# Fitting a minibinder to ant proteasome assembly chaperone 1

The binder covers a surface of proteasome assembly chaperone 1 from ants (Formicidae) made up of two helices, with neighbouring loops and strands. It is a 63-residue minibinder that meets this surface mainly with its second and third helices and its C-terminal tail.

Target sequence: MMRTSMNQLIFNILPLVVQYLYSKTEACIIEDENQKKVSVIYHIDKQKYMCMILPQFDTRNAGKLINQISDIIQISENMISIICLHISQFQNTNIPEIPSFLRTLVTKNENFKKWETELLEQPNIVFGVGAGVLSYAELMGMSAKLYVFYIDSLVLDSKCAEPIIQILTNEISCTLQQPKFIENSFSKGNLYM

Starting binder: MTFEEALKELKEYLKKYGDVDAEEVVENVREILENAGIPDEEAAKRVQEYIERLKEGEINVIF

Predicted structure:
Amino acid sequence: MMRTSMNQLIFNILPLVVQYLYSKTEACIIEDENQKKVSVIYHIDKQKYMCMILPQFDTRNAGKLINQISDIIQISENMISIICLHISQFQNTNIPEIPSFLRTLVTKNENFKKWETELLEQPNIVFGVGAGVLSYAELMGMSAKLYVFYIDSLVLDSKCAEPIIQILTNEISCTLQQPKFIENSFSKGNLYM
Amino acid sequence: MTFEEALKELKEYLKKYGDVDAEEVVENVREILENAGIPDEEAAKRVQEYIERLKEGEINVIF
Repeated sequence: MMRTSMNQLIFNILPLVVQYLYSKTEACIIEDENQKKVSVIYHIDKQKYMCMILPQFDTRNAGKLINQISDIIQISENMISIICLHISQFQNTNIPEIPSFLRTLVTKNENFKKWETELLEQPNIVFGVGAGVLSYAELMGMSAKLYVFYIDSLVLDSKCAEPIIQILTNEISCTLQQPKFIENSFSKGNLYM
Repeated sequence: MTFEEALKELKEYLKKYGDVDAEEVVENVREILENAGIPDEEAAKRVQEYIERLKEGEINVIF
């Protein structure tokens, strides 16, 4: 059921996610002090927005970015953040023997059921601007969810993308398309985030 | 506890994570709380609760 306009804001550091979106419009371009583009806010559909964090973004400016878009954040009823880490950063004696997997973290105020996805177990800790969205939500008493996407390569390819497609399908419910992947297209960016 | 004392406690806690820039984290936390206009007493309380959640493993994220 559509409660008049469910405002959803997704923070995302993965360019691949944008390629799966059927419809998107650049709503805002965010530049640093040298007029270099560091973030783009897309309008996806209805009341859904995605803040794409570009690789040149300086994490020292995370608080300033959040403050710059605070008007959008304040009207959001659902905040999701998506980050990506290399599997070597996963601290567990039982590392999954699959090319990619997800872990989840939630704020205190998020009505989260433990059995929907695996929570990120101790002693793992994540940091950076995408993780900082959850820290912000915690400090502000807001509801938010972070998906940590672990992969076994420096470059995300279509074989590794299945868990992120599940997020887009199940959590965001936006119209998706099948992007045309050429395996080396992700190596151009060499994005780790 | 004052807001500055709570931020110093957060900084000290974060030092155990070698690949985390504790100063960067503290400055980002200060930036959002001050811009939101949260009074220092309440801000200190929120930082203290954030530290406690980190220590108990209920939230494993750092700004």

All structures and binding outcomes here come from computation, and none has been measured. Each design mutates the reference, the best design so far, and is compared with it. Residues belong to the binder unless labelled as the target's.

## 1. E56→Q and F63→E

Together, E56→Q and F63→E are predicted to weaken binding. The terminal F63 lies against target A62, I66, G132, S135 and Y136, whereas glutamate reaches only the alanine. Putting a charge in this largely nonpolar site is the likely cost, since E56, in helix 3, only grazes target Q122. The starting binder remains the reference.

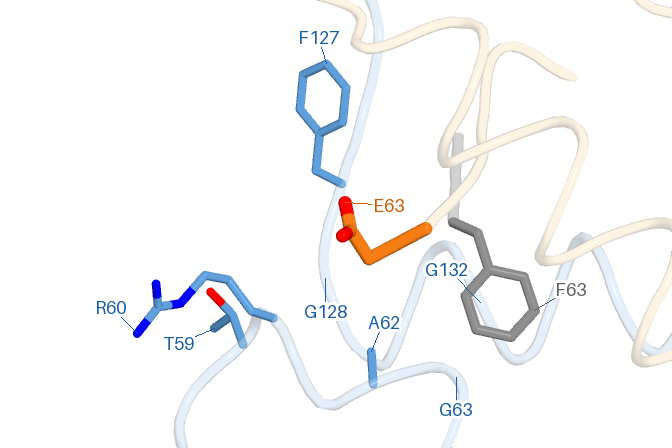
F63→E near target A62, G63 and G132, with the old side chain gray, the new one orange and target residues blue. Throughout, dashed lines are the polar contacts of just the one model drawn; a bond that most other predictions lack is treated as absent in the text.

## 2. D19→E and V47→I

Computed binding is about level after D19→E and V47→I, so neither is kept. Each adds a carbon without finding a new partner: loop residue 19 still rests on target F127, and residue 47 in helix 3 still only brushes target L139.

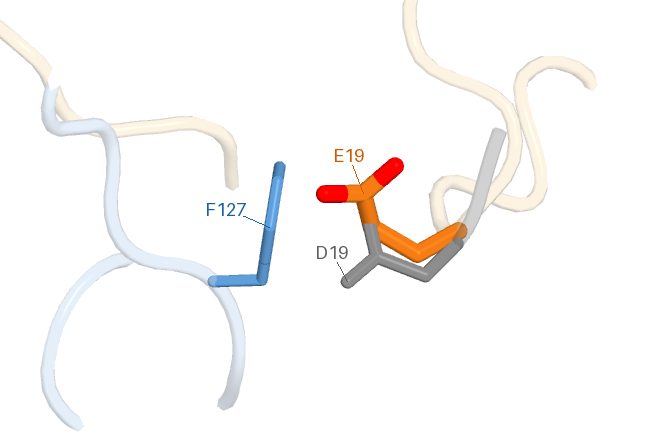
D19→E beside target F127.

## 3. Y50→Q and F63→L

The design with Y50→Q and F63→L is a far poorer predicted binder. In helix 3, glutamine keeps tyrosine's contact with target L139 but loses its packing and hydrogen bond with target S135. Leucine, though nonpolar, gives up target A62, I66 and Y136. Losing either ring could be responsible, and both are retained in the reference.

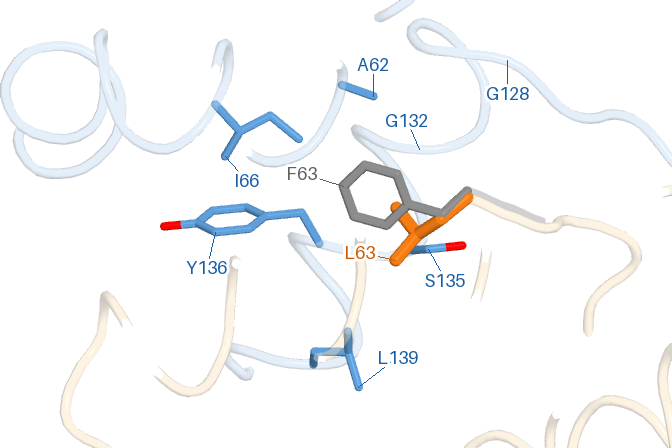
F63→L near target A62, I66, G132, S135 and Y136.

## 4. L33→F and F63→H

L33→F with F63→H is expected to hurt. F33, in helix 2, gains packing against target L139, but histidine loses the same partners that leucine did at position 63. That site appears to suit a larger, more hydrophobic ring, although every replacement has come with a second mutation. The pair is discarded.

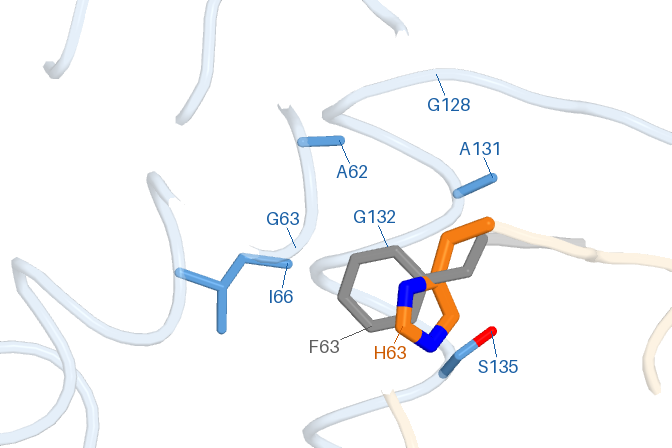
F63→H near target A62, I66, G132 and S135.

## 5. E24→L and N60→S

With E24→L and N60→S, computed binding goes up, making this the new reference. L24, in helix 2, stays against target R60 but drops glutamate's hydrogen bond to target T59. In the tail, serine gives up hydrogen bonds to the backbone of target L120 and N124, keeps the backbone pairing with target V126, and adds packing on target I125. The lost bonds may have barely repaid the cost of shedding water, but the contacts do not settle which mutation helps.

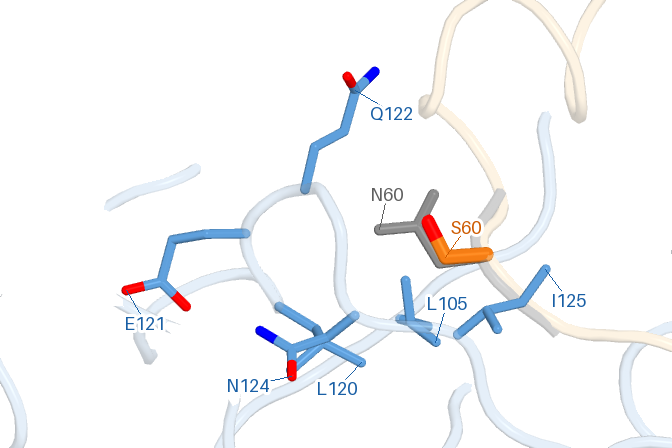
N60→S among target L105, L120, N124 and I125.

## 6. L24→F and L33→M

L24→F and L33→M are predicted to diminish binding and are set aside. Phenylalanine lies on target R60 as leucine did, and methionine, like its predecessor, only skims target L139 and M140. These unchanged contacts leave the decline unexplained.

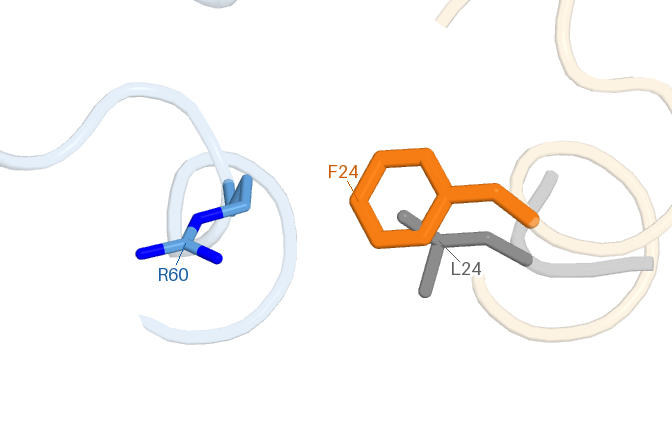
L24→F beside target R60.

## 7. I32→V and V61→A

I32→V and V61→A give a better predicted binder, which becomes the reference. V32, in helix 2, keeps target Y136 and M140 and adds target I66. A61 still touches target A131 and L134, and its backbone now hydrogen-bonds to target S135. Smaller side chains at one or both positions may let the binder sit closer.

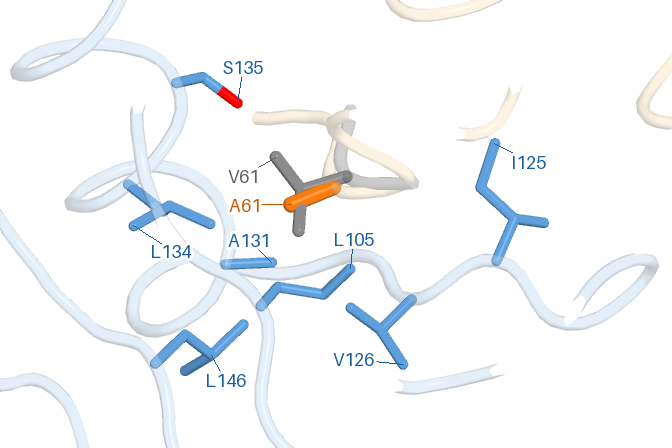
V61→A near target A131, L134 and S135.

## 8. R53→M and I59→Y

Computed binding goes down with R53→M and I59→Y, and the reference stands. In helix 3, uncharged methionine loses arginine's salt bridge to target E138 and its packing on target K108. In the tail, tyrosine gains a hydrogen bond to the backbone of target L134 but leaves target T107. The missing charge pair is a plausible cause, though tyrosine's bulk could contribute.

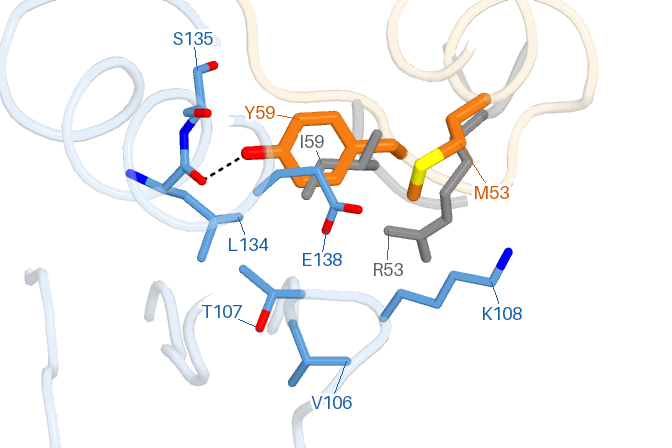
R53→M and I59→Y near target T107, K108, L134 and E138.

## 9. E31→R and R53→K

The combination of E31→R and R53→K is predicted to weaken binding and is dropped. Lysine preserves the salt bridge to target E138 but not the packing on target K108, so arginine's reach may matter as well as its charge. Alternatively, R31 in helix 2 puts a positive charge against target K64, where glutamate was complementary.

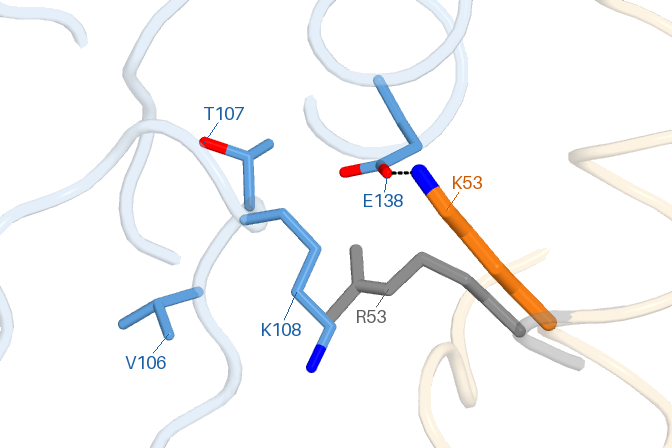
R53→K near target K108 and E138.

## 10. K55→R and I62→M

K55→R and I62→M leave predicted binding essentially unchanged and are not adopted. Residue 55, in helix 3, stays at the fringe by target Q122. M62 preserves the tail's packing on target I125 and F127 and its backbone bonds to target V126 and G128. It adds a backbone bond to target S135, while F63 loses target Y136.

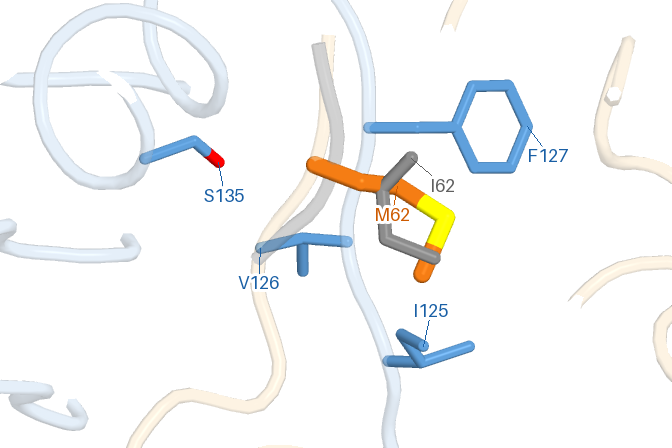
I62→M near target I125, V126, F127 and S135.

## 11. E56→Q and I59→L

E56→Q and I59→L are expected to make little difference, so the reference holds. Leucine keeps target L134 and E138 while losing target T107, and Q56 remains peripheral. This tolerance of Q56 points further toward F63→E as the problem in design 1.

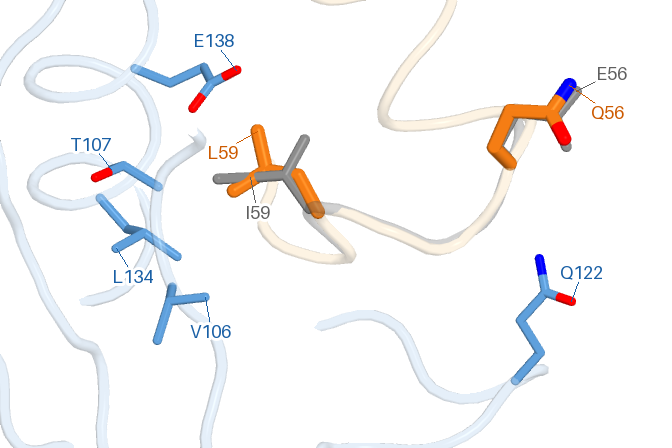
E56→Q and I59→L near target T107, Q122, L134 and E138.

## 12. L14→I and I62→V

L14→I and I62→V are predicted to boost binding, and both enter the reference. Residue 14, in helix 1, has no lasting target contact either way, so any effect is probably through the fold. V62 retains target I125, F127 and the backbone pairing with target V126, but loses the bond to target G128. Elsewhere, R46 gains packing on target L139 and the K55 backbone bonds to target Q122, suggesting a small repositioning.

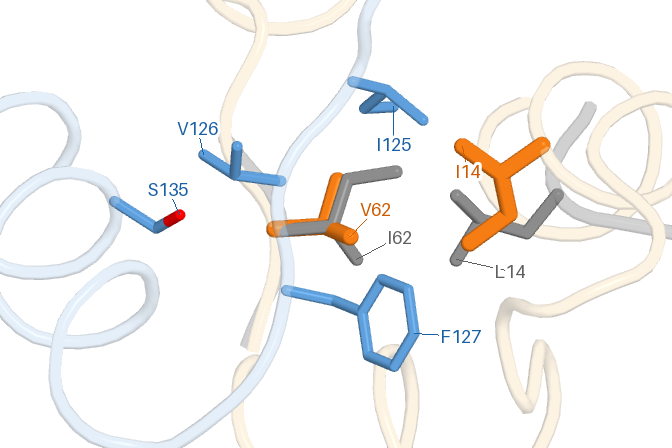
I62→V near target I125, V126 and F127.

## 13. K55→P and S60→Y

Computed binding falls sharply with K55→P and S60→Y, and neither is carried forward. Yet tyrosine adds packing on target Q122, N124 and I125 and a hydrogen bond to the glutamine, while proline keeps the backbone bond to that same residue. Proline may strain helix 3, or tyrosine may crowd the tail. More contacts need not mean a better fit.

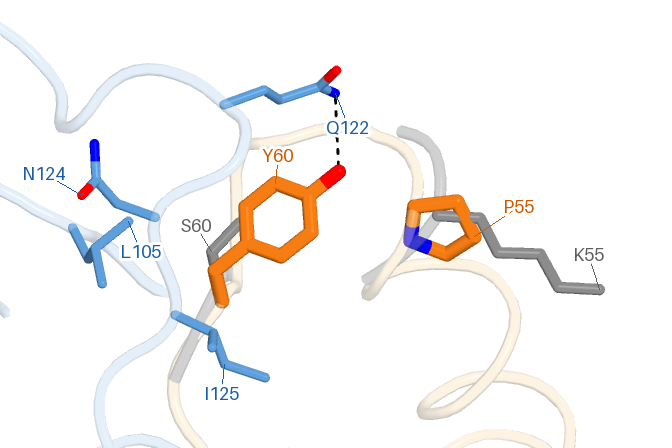
K55→P and S60→Y near target Q122, N124 and I125.

## 14. A36→L and A61→G

A36→L with A61→G is expected to hurt considerably, leaving the reference in place. Glycine keeps the backbone bond to target S135 but has no methyl group to pack on target A131 and L134, and it may loosen the tail. L36 touches target M140 as alanine did, but its bulk could displace helix 2, where L33 and N35 both lose interactions.

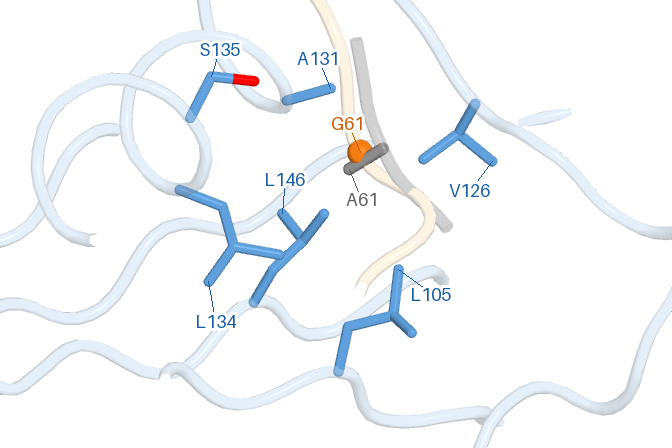
A61→G near target A131, L134 and S135.

## 15. I38→T and K55→A

Predicted binding barely moves with I38→T and K55→A, and they are not kept. Loop residue 38 loses target M140, apparently at little cost. Alanine maintains the bond to target Q122, which needs only the backbone.

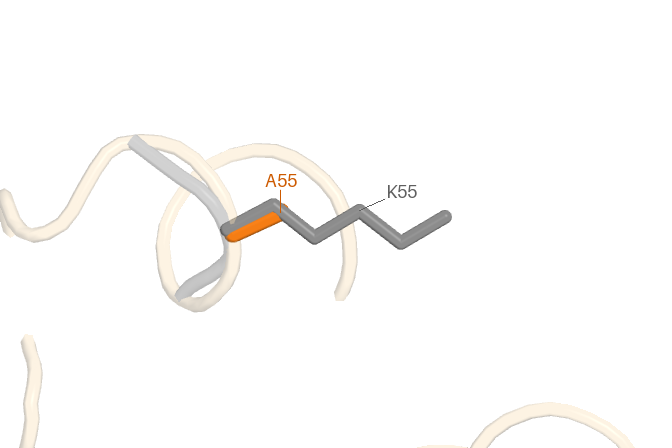
K55→A, with no target residue close enough to be drawn.

## What the predictions favor

The best overall is design 12, a far better predicted binder than the start, with a confidently modelled interface. It carries L14→I, E24→L, I32→V, N60→S, A61 from V61→A, and I62→V.

Final binder: MTFEEALKELKEYIKKYGDVDAELVVENVREVLENAGIPDEEAAKRVQEYIERLKEGEISAVF

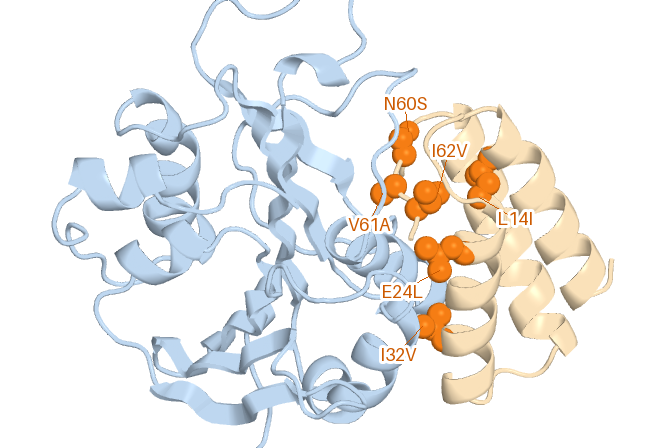
The final complex, with the target pale blue, the binder pale orange and side chains that differ from the start as orange spheres.

Because mutations came in pairs, single-position preferences are inferences. The predictions favor a tail that pairs its backbone with target V126 and carries compact side chains: serine at 60, alanine at 61 against target A131 and L134, and valine at 62 against target I125 and F127. It ends in F63, spanning target A62, I66, G132 and S135.

On helix 2, they favor modest nonpolar residues: L24 on target R60, V32 on target I66 and Y136, and A36 on target M140. On helix 3, they favor Y50 hydrogen-bonding to target S135 and R53 pairing with target E138.

Positions 19, 38, 47 and 56 appear tolerant of the changes tried. The predictions argue against replacing F63, Y50 or R53, and for caution with bulk at 36 or 60, positive charge at 31, proline at 55 and glycine at 61.